Biochemist: The target is S-adenosyl-L-homocysteine hydrolase from Sphingomonadales: MGNFIKSTLAAAVLLAVPLNAAHAACWTETAISAAKVRDMETMLMVSALRCRASDPGILPAYNNFVRASRVALTQVNDTLRRQFADQGGLNGYDRYVTSIANRYGAGAEGLNCDDMSSILAAAQAERGSLAGLARLATAANVEPVLTGSRCALVVASRR

The starting minibinder is: MSRRRSSEEFEEELEDLLDPLQLYMEIHGVDVEDFKNGEGEDVEHFDKFFDFSIGLMFPDDSDEEKEEIKEELTRRL

Here is the predicted structure of the unmutated complex.
Amino acid sequence: MGNFIKSTLAAAVLLAVPLNAAHAACWTETAISAAKVRDMETMLMVSALRCRASDPGILPAYNNFVRASRVALTQVNDTLRRQFADQGGLNGYDRYVTSIANRYGAGAEGLNCDDMSSILAAAQAERGSLAGLARLATAANVEPVLTGSRCALVVASRR
Amino acid sequence: MSRRRSSEEFEEELEDLLDPLQLYMEIHGVDVEDFKNGEGEDVEHFDKFFDFSIGLMFPDDSDEEKEEIKEELTRRL
């Protein structure tokens, strides 16, 4: 039984190496904050387009928010792209952000236009603070759907 | 809202969508010329997002009408 198949196929790889070299990059607190902000940005864009007729000015306000937050939103997207470097690269990232758009576009969440206008105003008041936007997303109950586990070992002991 | 909008309303709707699309391209690093030429790393993602955004702004338009809108917006980018 110490034959060709056992030693070459299963044992050497499973026992010695499943060090999870492709262990999907766990979601750090920084990546989770980026996911929250990305979800919120998509939620607000969907709402700005959907609520345009009922809430005049919501779409211009969304555009102003994005302009004021350009640096933070770029950092968010860079962080998320890095999260997918070992999960299909740009293709994995594309599927992830498409899934966000699909969730908010379906309208299943019942996004109230006046509530979205209020959240948008609060987002604009953060003046591009990534930490502020992440706190706002948490307060607005934005719950991203993560594609992997949180980083269990590091997060709780960092402080 | 099966009624056709006026020319002026339609033009306004196109401009209202064009601005956020240009901002999206800037934030996501999508080069306009690369997109127009079908080149670059983020072209497929932006193309899907573009279709999605048109669907939100023009929900009552047919698939053919949405494709015409997409062509016109692409020209304006």
């Amino acid at each position: 039984m110490g034959n060709f198949i056992k030693s070459t196929l299963a044992a050497a790889v499973l026992l010695a190496v499943p060090l999870n070299a492709a262990h999907a990059a766990c979601w750090t607190e920084t990546a989770i904050s980026a996911a929250k902000v990305r979800d919120m940005e998509t939620m607000l864009m969907v709402s700005a387009l959907r609520c345009r007729a009922s809430d005049p000015g919501i779409l211009p306000a969304y555009n102003n928010f994005v302009r004021a937050s350009r640096v933070a939103l770029t950092q968010v997207n860079d962080t998320l792209r890095r999260q997918f470097a070992d999960q299909g690269g740009l293709n994995g990232y594309d599927r992830y952000v498409t899934s966000i758009a699909n969730r908010y576009g379906a309208g299943a969440e019942g996004l109230n236009c006046d509530d979205m206008s209020s959240i948008l105003a609060a987002a604009q008041a953060e003046r591009g603070s990534l930490a502020g936007l992440a706190r706002l997303a948490t307060a607005a109950n934005v719950e991203p759907v993560l594609t992997g586990s949180r980083c269990a070992l590091v997060v709780a002991s960092r402080r | 809202m099966s009624r056709r909008r006026s020319s002026e309303e339609f033009e306004e709707e196109l401009e209202d969508l064009l601005d956020p699309l240009q901002l999206y391209m800037e934030i996501h690093g999508v080069d306009v010329e690369d997109f127009k030429n079908g080149e670059g790393e983020d072209v497929e993602h932006f193309d899907k997002f573009f279709d999605f955004s048109i669907g939100l702004m023009f929900p009552d338009d047919s698939d053919e009408e949405k494709e015409e809108i997409k062509e016109e917006l692409t020209r304006r980018l």

All structures and binding effects here are computed, not measured.

The first trial is Y24I+F49N. What happens?

Structural biologist: Binder Tyr24, in helix 1, hydrogen-bonds to target Arg38, and Phe49, in helix 3, rests against target Met45. With the substitutions, predicted binding is much weaker. Ile24 reaches Met45 and Asn49 hydrogen-bonds to target Thr98, apparently poor compensation for losing two aromatic rings.

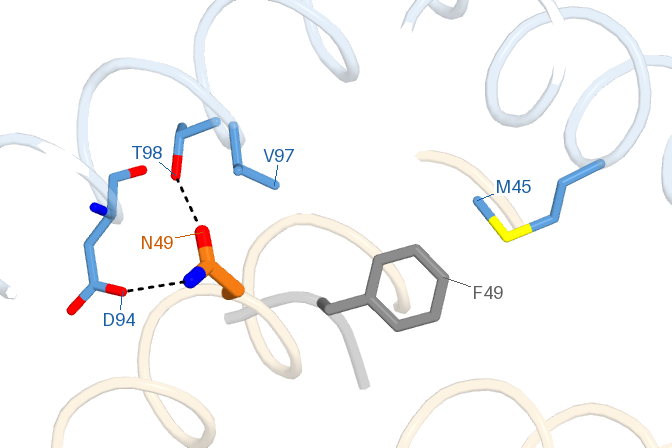
F49N near target Met45 and Thr98, with the old side chain gray, the new one orange and target residues blue. The close-ups each come from a single predicted structure, whose polar contacts are dashed; the text goes by what most predictions agree on, which may be fewer bonds.

Biochemist: What about D16Y+I27K, both in helix 1?

Structural biologist: Binder Asp16 touches target Leu59, and Ile27 sits against target Val66 and Leu73. Computed binding goes down. Tyr16 keeps its neighbor and hydrogen-bonds to the backbone of target Pro56. Lys27 pairs with target Glu41 but approaches target Arg38, so repulsion and lost hydrophobic packing may outweigh the salt bridge.

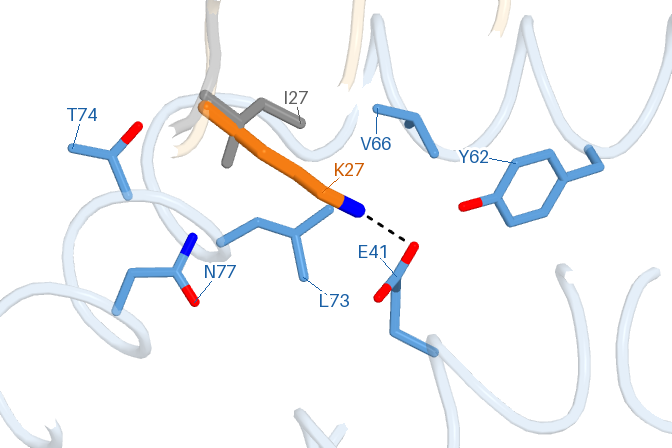
I27K among target Glu41, Val66, Leu73 and Asn77.

Biochemist: And L23E+F52W?

Structural biologist: Binder Leu23 lies across target Asn63, Val66 and Arg67, while Phe52, in helix 3, meets target Val46, Ala101 and Gly105. The predicted effect is negative. Trp52 adds contacts and Glu23 forms a salt bridge with target Arg70, but retains only Val66 of leucine's neighbors. Partly burying a charge there is plausibly costly.

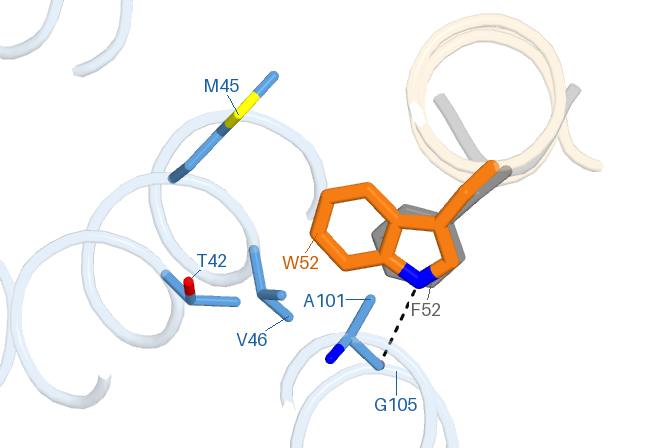
F52W beside target Met45, Val46, Ala101 and Gly105.

Biochemist: How does F10L+D16G+H45F fare?

Structural biologist: Binder Phe10 has no lasting target contact, Asp16 touches target Leu59, and His45, in helix 3, meets target Asp94 and Val97. Predicted binding is weaker. Leu10 stays uninvolved, Phe45 keeps histidine's partners, and Gly16 only grazes Leu59. Glycine may loosen helix 1, though the three effects cannot be separated.

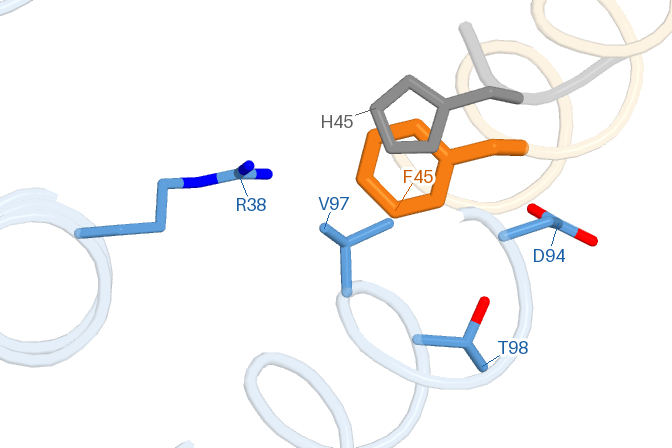
H45F near target Asp94, Val97 and Thr98.

Biochemist: What does E13G+D16P do?

Structural biologist: In helix 1, Glu13 brushes target Arg52, a turn from Asp16 on target Leu59. Computed binding goes down. Gly13 loses touch and Pro16 leans on Arg52. Removing two acids near an arginine could hurt, as could introducing two poor helix formers.

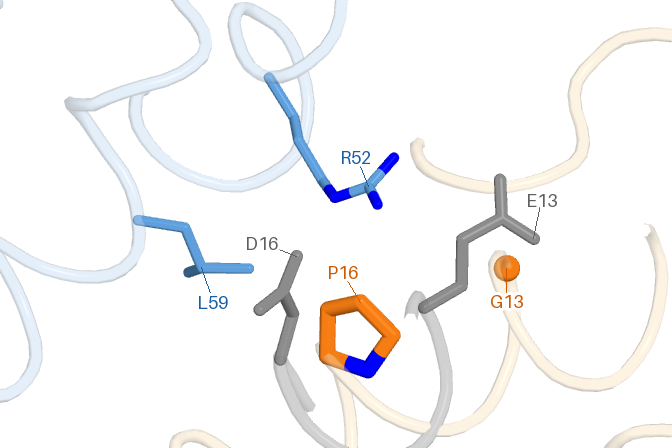
E13G+D16P with target Arg52 and Leu59.

Biochemist: And the trial with I27M+E41D?

Structural biologist: Binder Ile27 contacts target Val66 and Leu73, and the binder's loop residue Glu41 contacts target Leu90. Predicted binding is about the same, so the starting design remains the incumbent. Asp41 scarcely reaches Leu90, but Met27 keeps both hydrophobic partners, suggesting that another nonpolar side chain can serve.

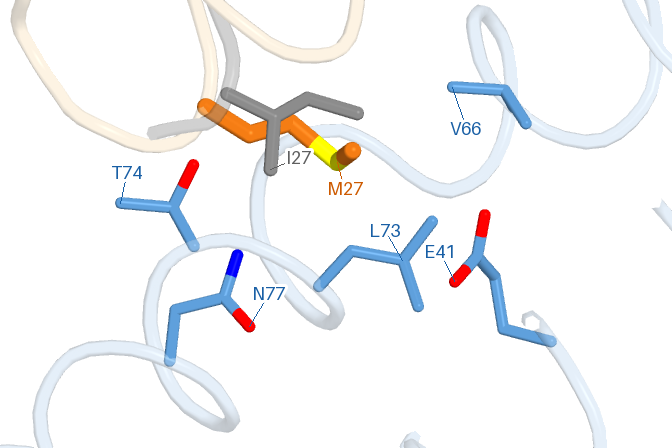
I27M beside target Val66 and Leu73.

Biochemist: What about I27L+E41T?

Structural biologist: The same isoleucine and glutamate are replaced, and computed binding is essentially unchanged. Binder Leu27 holds target Leu73, while Thr41 skims target Leu90. Position 27 seems to tolerate different nonpolar shapes. Neither substitution is kept.

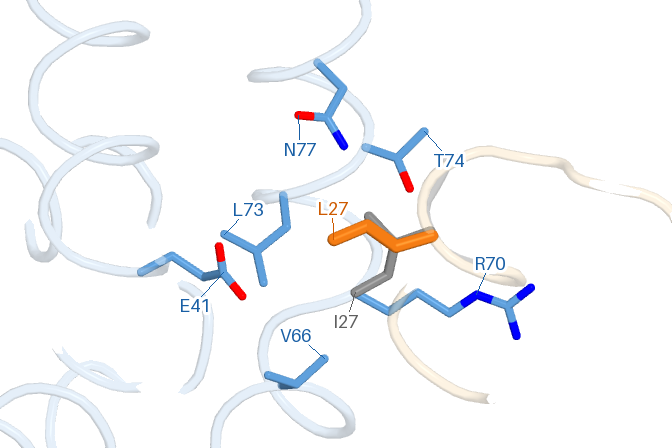
I27L among target Val66, Arg70 and Leu73.

Biochemist: What comes of M1L+D42Q?

Structural biologist: Binder Met1 makes no steady contact. Loop residue Asp42 forms a salt bridge with target Arg81 but lies near target Asp94. The predicted effect is positive, and this becomes the incumbent. Leu1 remains uninvolved, while Gln42 lightly touches target Leu90 and Asp94. Relieving repulsion between acids probably outweighs the lost bridge, although D42Q is not tested alone.

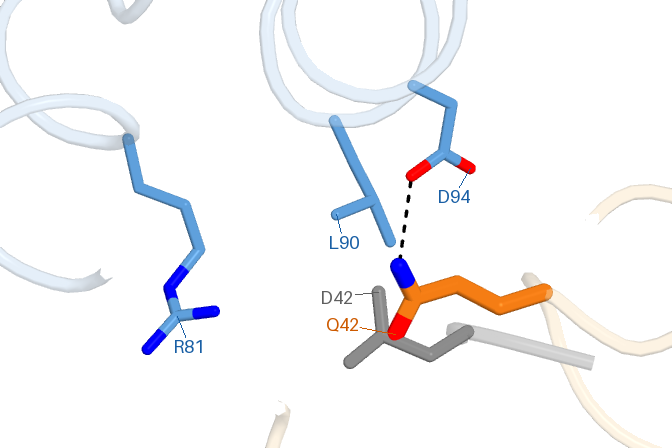
D42Q near target Arg81, Leu90 and Asp94.

Biochemist: How does E13D+E41L compare with that?

Structural biologist: In this incumbent, binder Glu13 pairs with target Arg52, and binder Glu41 rests on target Leu90. Computed binding goes down sharply. The binder adopts a different pose, with Asp13 out of contact and Leu41 making a backbone hydrogen bond with target Asn102. The shorter acid may miss Arg52, but the rearrangement obscures the cause.

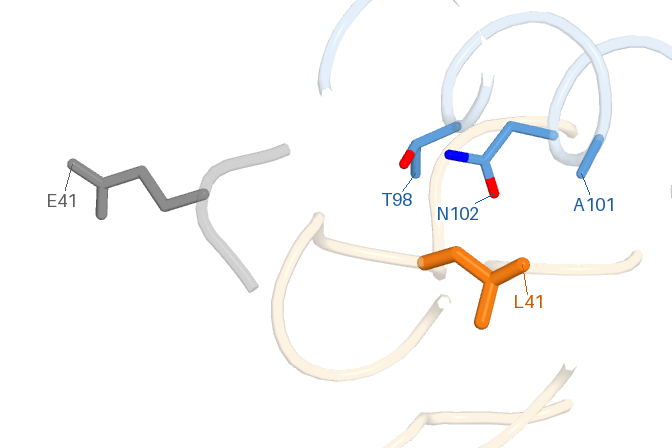
E41L near target Thr98, Ala101 and Asn102, with the old binder overlaid on the new pose.

Biochemist: And D16E+D19E?

Structural biologist: In helix 1, Asp16 pairs with target Arg52 and touches target Leu59, while Asp19 pairs with target Arg67. Predicted binding is stronger, and both substitutions are carried forward. The glutamates preserve both salt bridges; Glu16 leaves Leu59, and Glu19 adds contact with target Asn63. Longer reach and glutamate's greater preference for helices could each contribute.

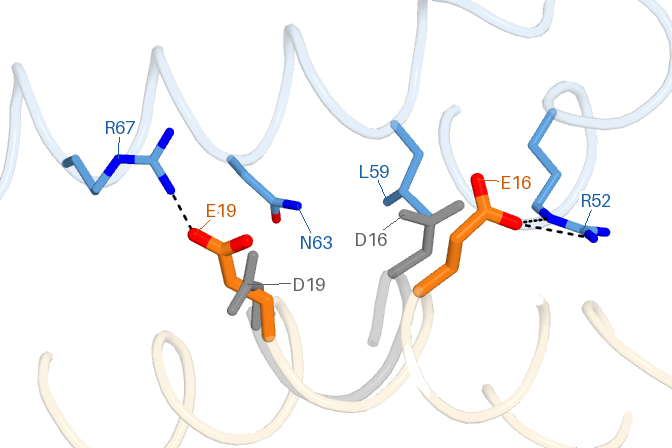
D16E+D19E with target Arg52, Leu59, Asn63 and Arg67.

Biochemist: What happens with P20R+I27S+H45L?

Structural biologist: Binder Pro20 touches target Leu59, Ile27 meets target Val66 and Leu73, and His45 meets target Asp94 and Val97. The predicted effect is strongly negative. The pose shifts, with Arg20 against target Tyr62, Ser27 making a backbone hydrogen bond with target Arg81, and Leu45 retaining only Asp94. Lost hydrophobic packing on both helices is a likely cause.

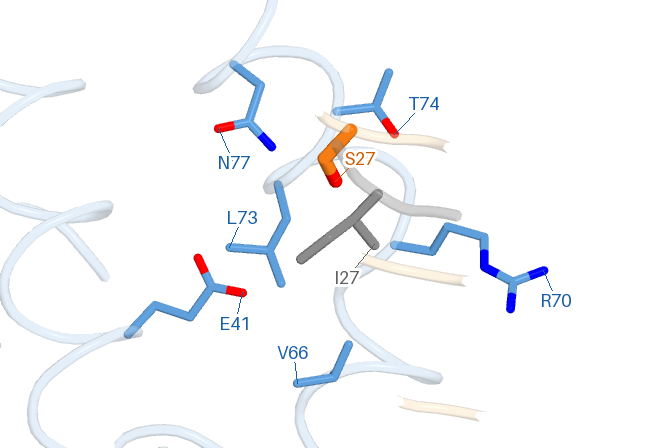
I27S near target Val66, Leu73 and Asn77.

Biochemist: What about E19P+L23K+E44K?

Structural biologist: Binder Glu19 and Leu23 both engage target Asn63 and Arg67, with Leu23 also on target Val66. Glu44, in helix 3, brushes target Asp94 and Thr98. Predicted binding is far weaker. Pro19 loses the Arg67 salt bridge, Lys23 keeps only Val66, and Lys44 hardly reaches Asp94. Proline may also distort helix 1.

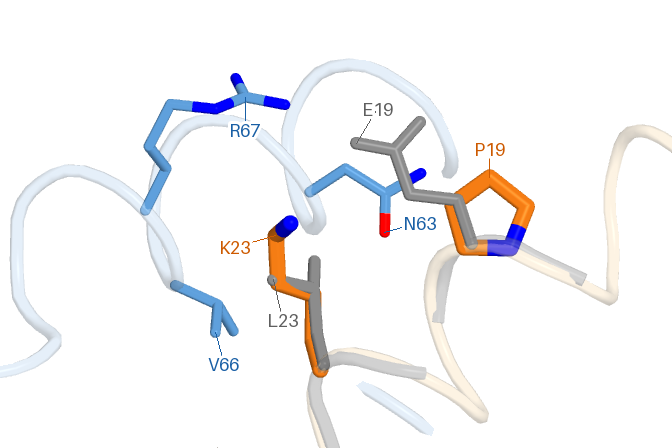
E19P+L23K beside target Asn63, Val66 and Arg67.

Biochemist: And E16M+P20R?

Structural biologist: Binder Glu16 pairs with target Arg52, and Pro20 sits on target Leu59. Computed binding goes down steeply. The binder cannot be placed reliably, so its new contacts are unknown. Conceivably, losing an acid and adding a bulky cation suits this arginine-rich surface poorly.

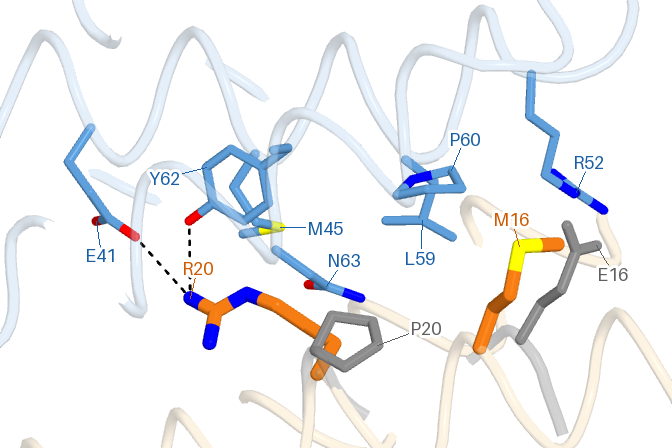
E16M+P20R with target Arg52, Leu59 and Tyr62.

Biochemist: How does H45F+F52T+M57V, all in helix 3, turn out?

Structural biologist: Binder His45 contacts target Asp94 and Val97, Phe52 covers target Ala101, Asn102 and Gly105, and Met57 meets target Leu49 and Arg52. Computed binding goes up, making this the incumbent. Phe45 spans target Val97, Thr98 and Ala101, Thr52 just grazes Gly105, and Val57 keeps methionine's partners. Binder Pro20 also gains target Met45, Tyr62 and Asn63. The combination may let both helices settle better; H45F also appears in an earlier losing trial, so it cannot take the credit alone.

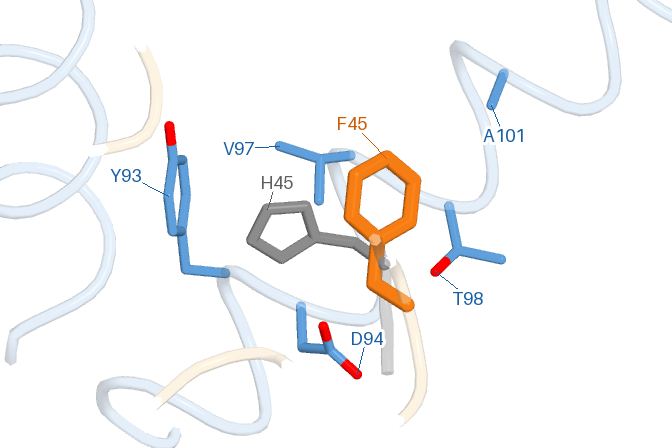
H45F among target Val97, Thr98 and Ala101.

Biochemist: What does E41Q+F49E do?

Structural biologist: Binder Glu41 now pairs with target Arg81 and touches target Leu90, while Phe49 lies against target Met45 and Ala101. The predicted effect is large and negative. Gln41 retains only Leu90, Glu49 has no lasting contact, and binder Pro20 and Leu21 also lose Met45. Disrupting this hydrophobic cluster probably compounds the loss of the salt bridge.

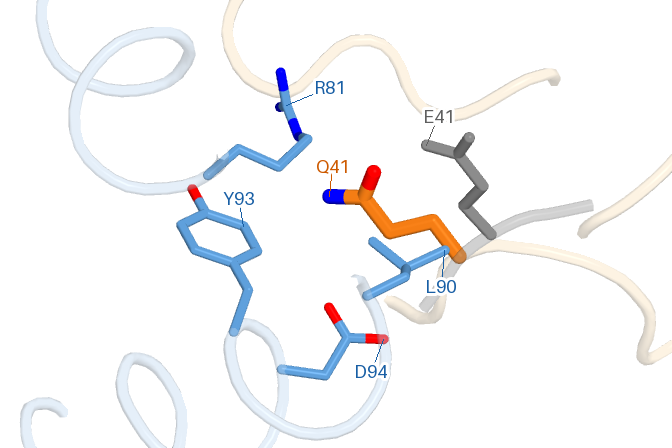
Binder E41Q near target Arg81 and Leu90.

Biochemist: And I27Q+G29D?

Structural biologist: Binder Ile27 contacts target Glu41, Val66 and Leu73, and loop residue Gly29 brushes target Asn77. Predicted binding is weaker. Gln27 puts a polar group against Val66 and Leu73, Asp29 approaches the like-charged target Asp78, and binder Glu26 loses its bridge to target Arg70. Any of these could contribute.

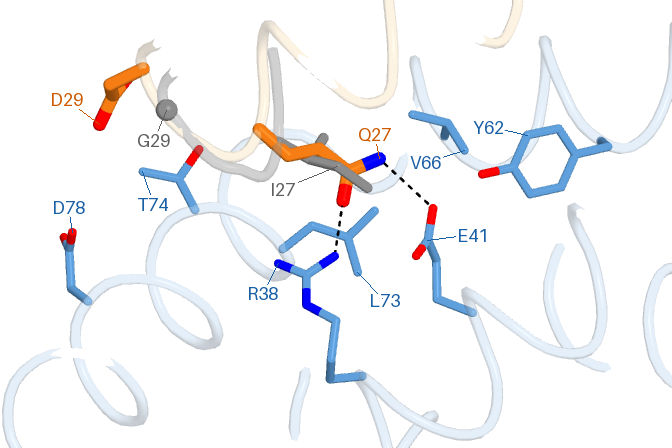
I27Q+G29D with target Val66, Leu73 and Asp78.

Biochemist: What about S7P+I27Q?

Structural biologist: Binder Ser7, early in helix 1, has no steady partner, and Ile27 sits as just described. Computed binding goes down. Pro7 stays off the target, while Gln27 hydrogen-bonds to target Arg38 and Glu41 but leaves target Val66. Those bonds seem not to repay the lost packing, though proline could also disturb the helix.

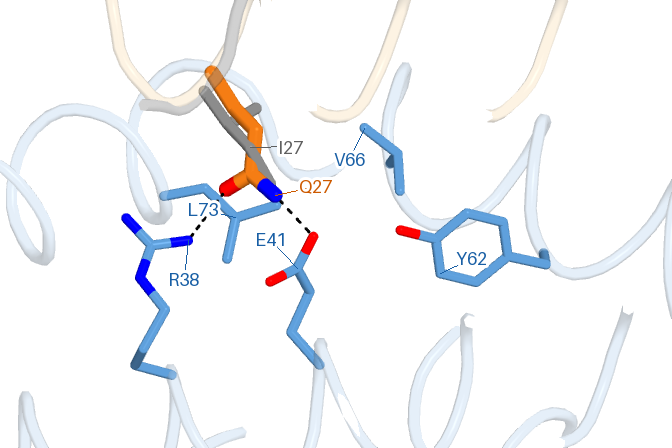
I27Q among target Arg38, Glu41, Val66 and Leu73.

Biochemist: How does L21G+F45Y+V57I fare?

Structural biologist: Binder Leu21, in helix 1, touches target Met45; Phe45 spans target Val97, Thr98 and Ala101; and Val57 meets target Leu49 and Arg52. Predicted binding is much weaker. Ile57 keeps its partners, Tyr45 shifts toward target Asp94, Gly21 loses contact, and neighboring Pro20 sheds much of its packing. A gap beside Met45 and a more flexible helix are plausible causes, though the tyrosine may contribute.

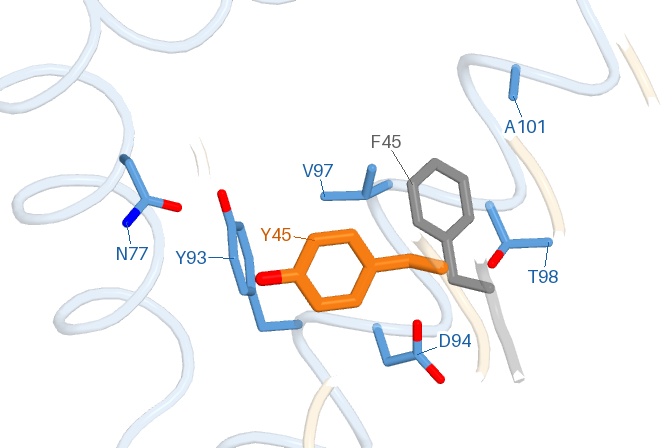
F45Y near target Asp94, Val97, Thr98 and Ala101.

Biochemist: Which design is best overall?

Structural biologist: The incumbent carrying M1L+D16E+D19E+D42Q+H45F+F52T+M57V. Its predicted binding is far stronger than the starting design's, and its interface is modelled with confidence. Its sequence is: LSRRRSSEEFEEELEELLEPLQLYMEIHGVDVEDFKNGEGEQVEFFDKFFDTSIGLVFPDDSDEEKEEIKEELTRRL

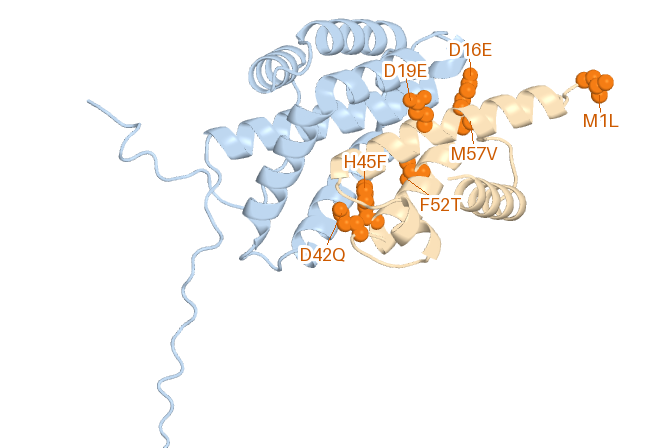
The whole final complex, with the target pale blue, the binder pale orange and side chains that differ from the start as orange spheres.

Biochemist: So what does this target want from a binder?

Structural biologist: The predictions favor a hydrophobic face built from two helices and edged with acids. Binder Pro20, Leu21, Tyr24 and Phe49 surround target Met45, with a compact residue at 20 and aromatics at 24 and 49. Binder Leu23 and Ile27 cover the patch formed by target Val66 and Leu73, and methionine or leucine also appears acceptable at 27. In helix 3, Phe45 lies over target Val97 and Ala101, while aliphatic Leu56 and Val57 meet target Leu49. Binder position 52 can be small in that setting.

Around the edge, the models favor binder glutamates at 13, 19, 26 and 41, facing target Arg52, Arg67, Arg70 and Arg81 respectively. They also favor keeping an acid at binder position 16, although its salt bridge is absent from the final model, and a neutral residue at 42.

They disfavor charged or polar replacements at binder positions 23, 27 and 49, arginine at 20, new glycines or prolines in helix 1, and acids crowding target Asp78 or Asp94. Every trial combines substitutions, so these preferences are inferences, but new polar contacts repeatedly fail to rescue predicted binding when hydrophobic packing is lost.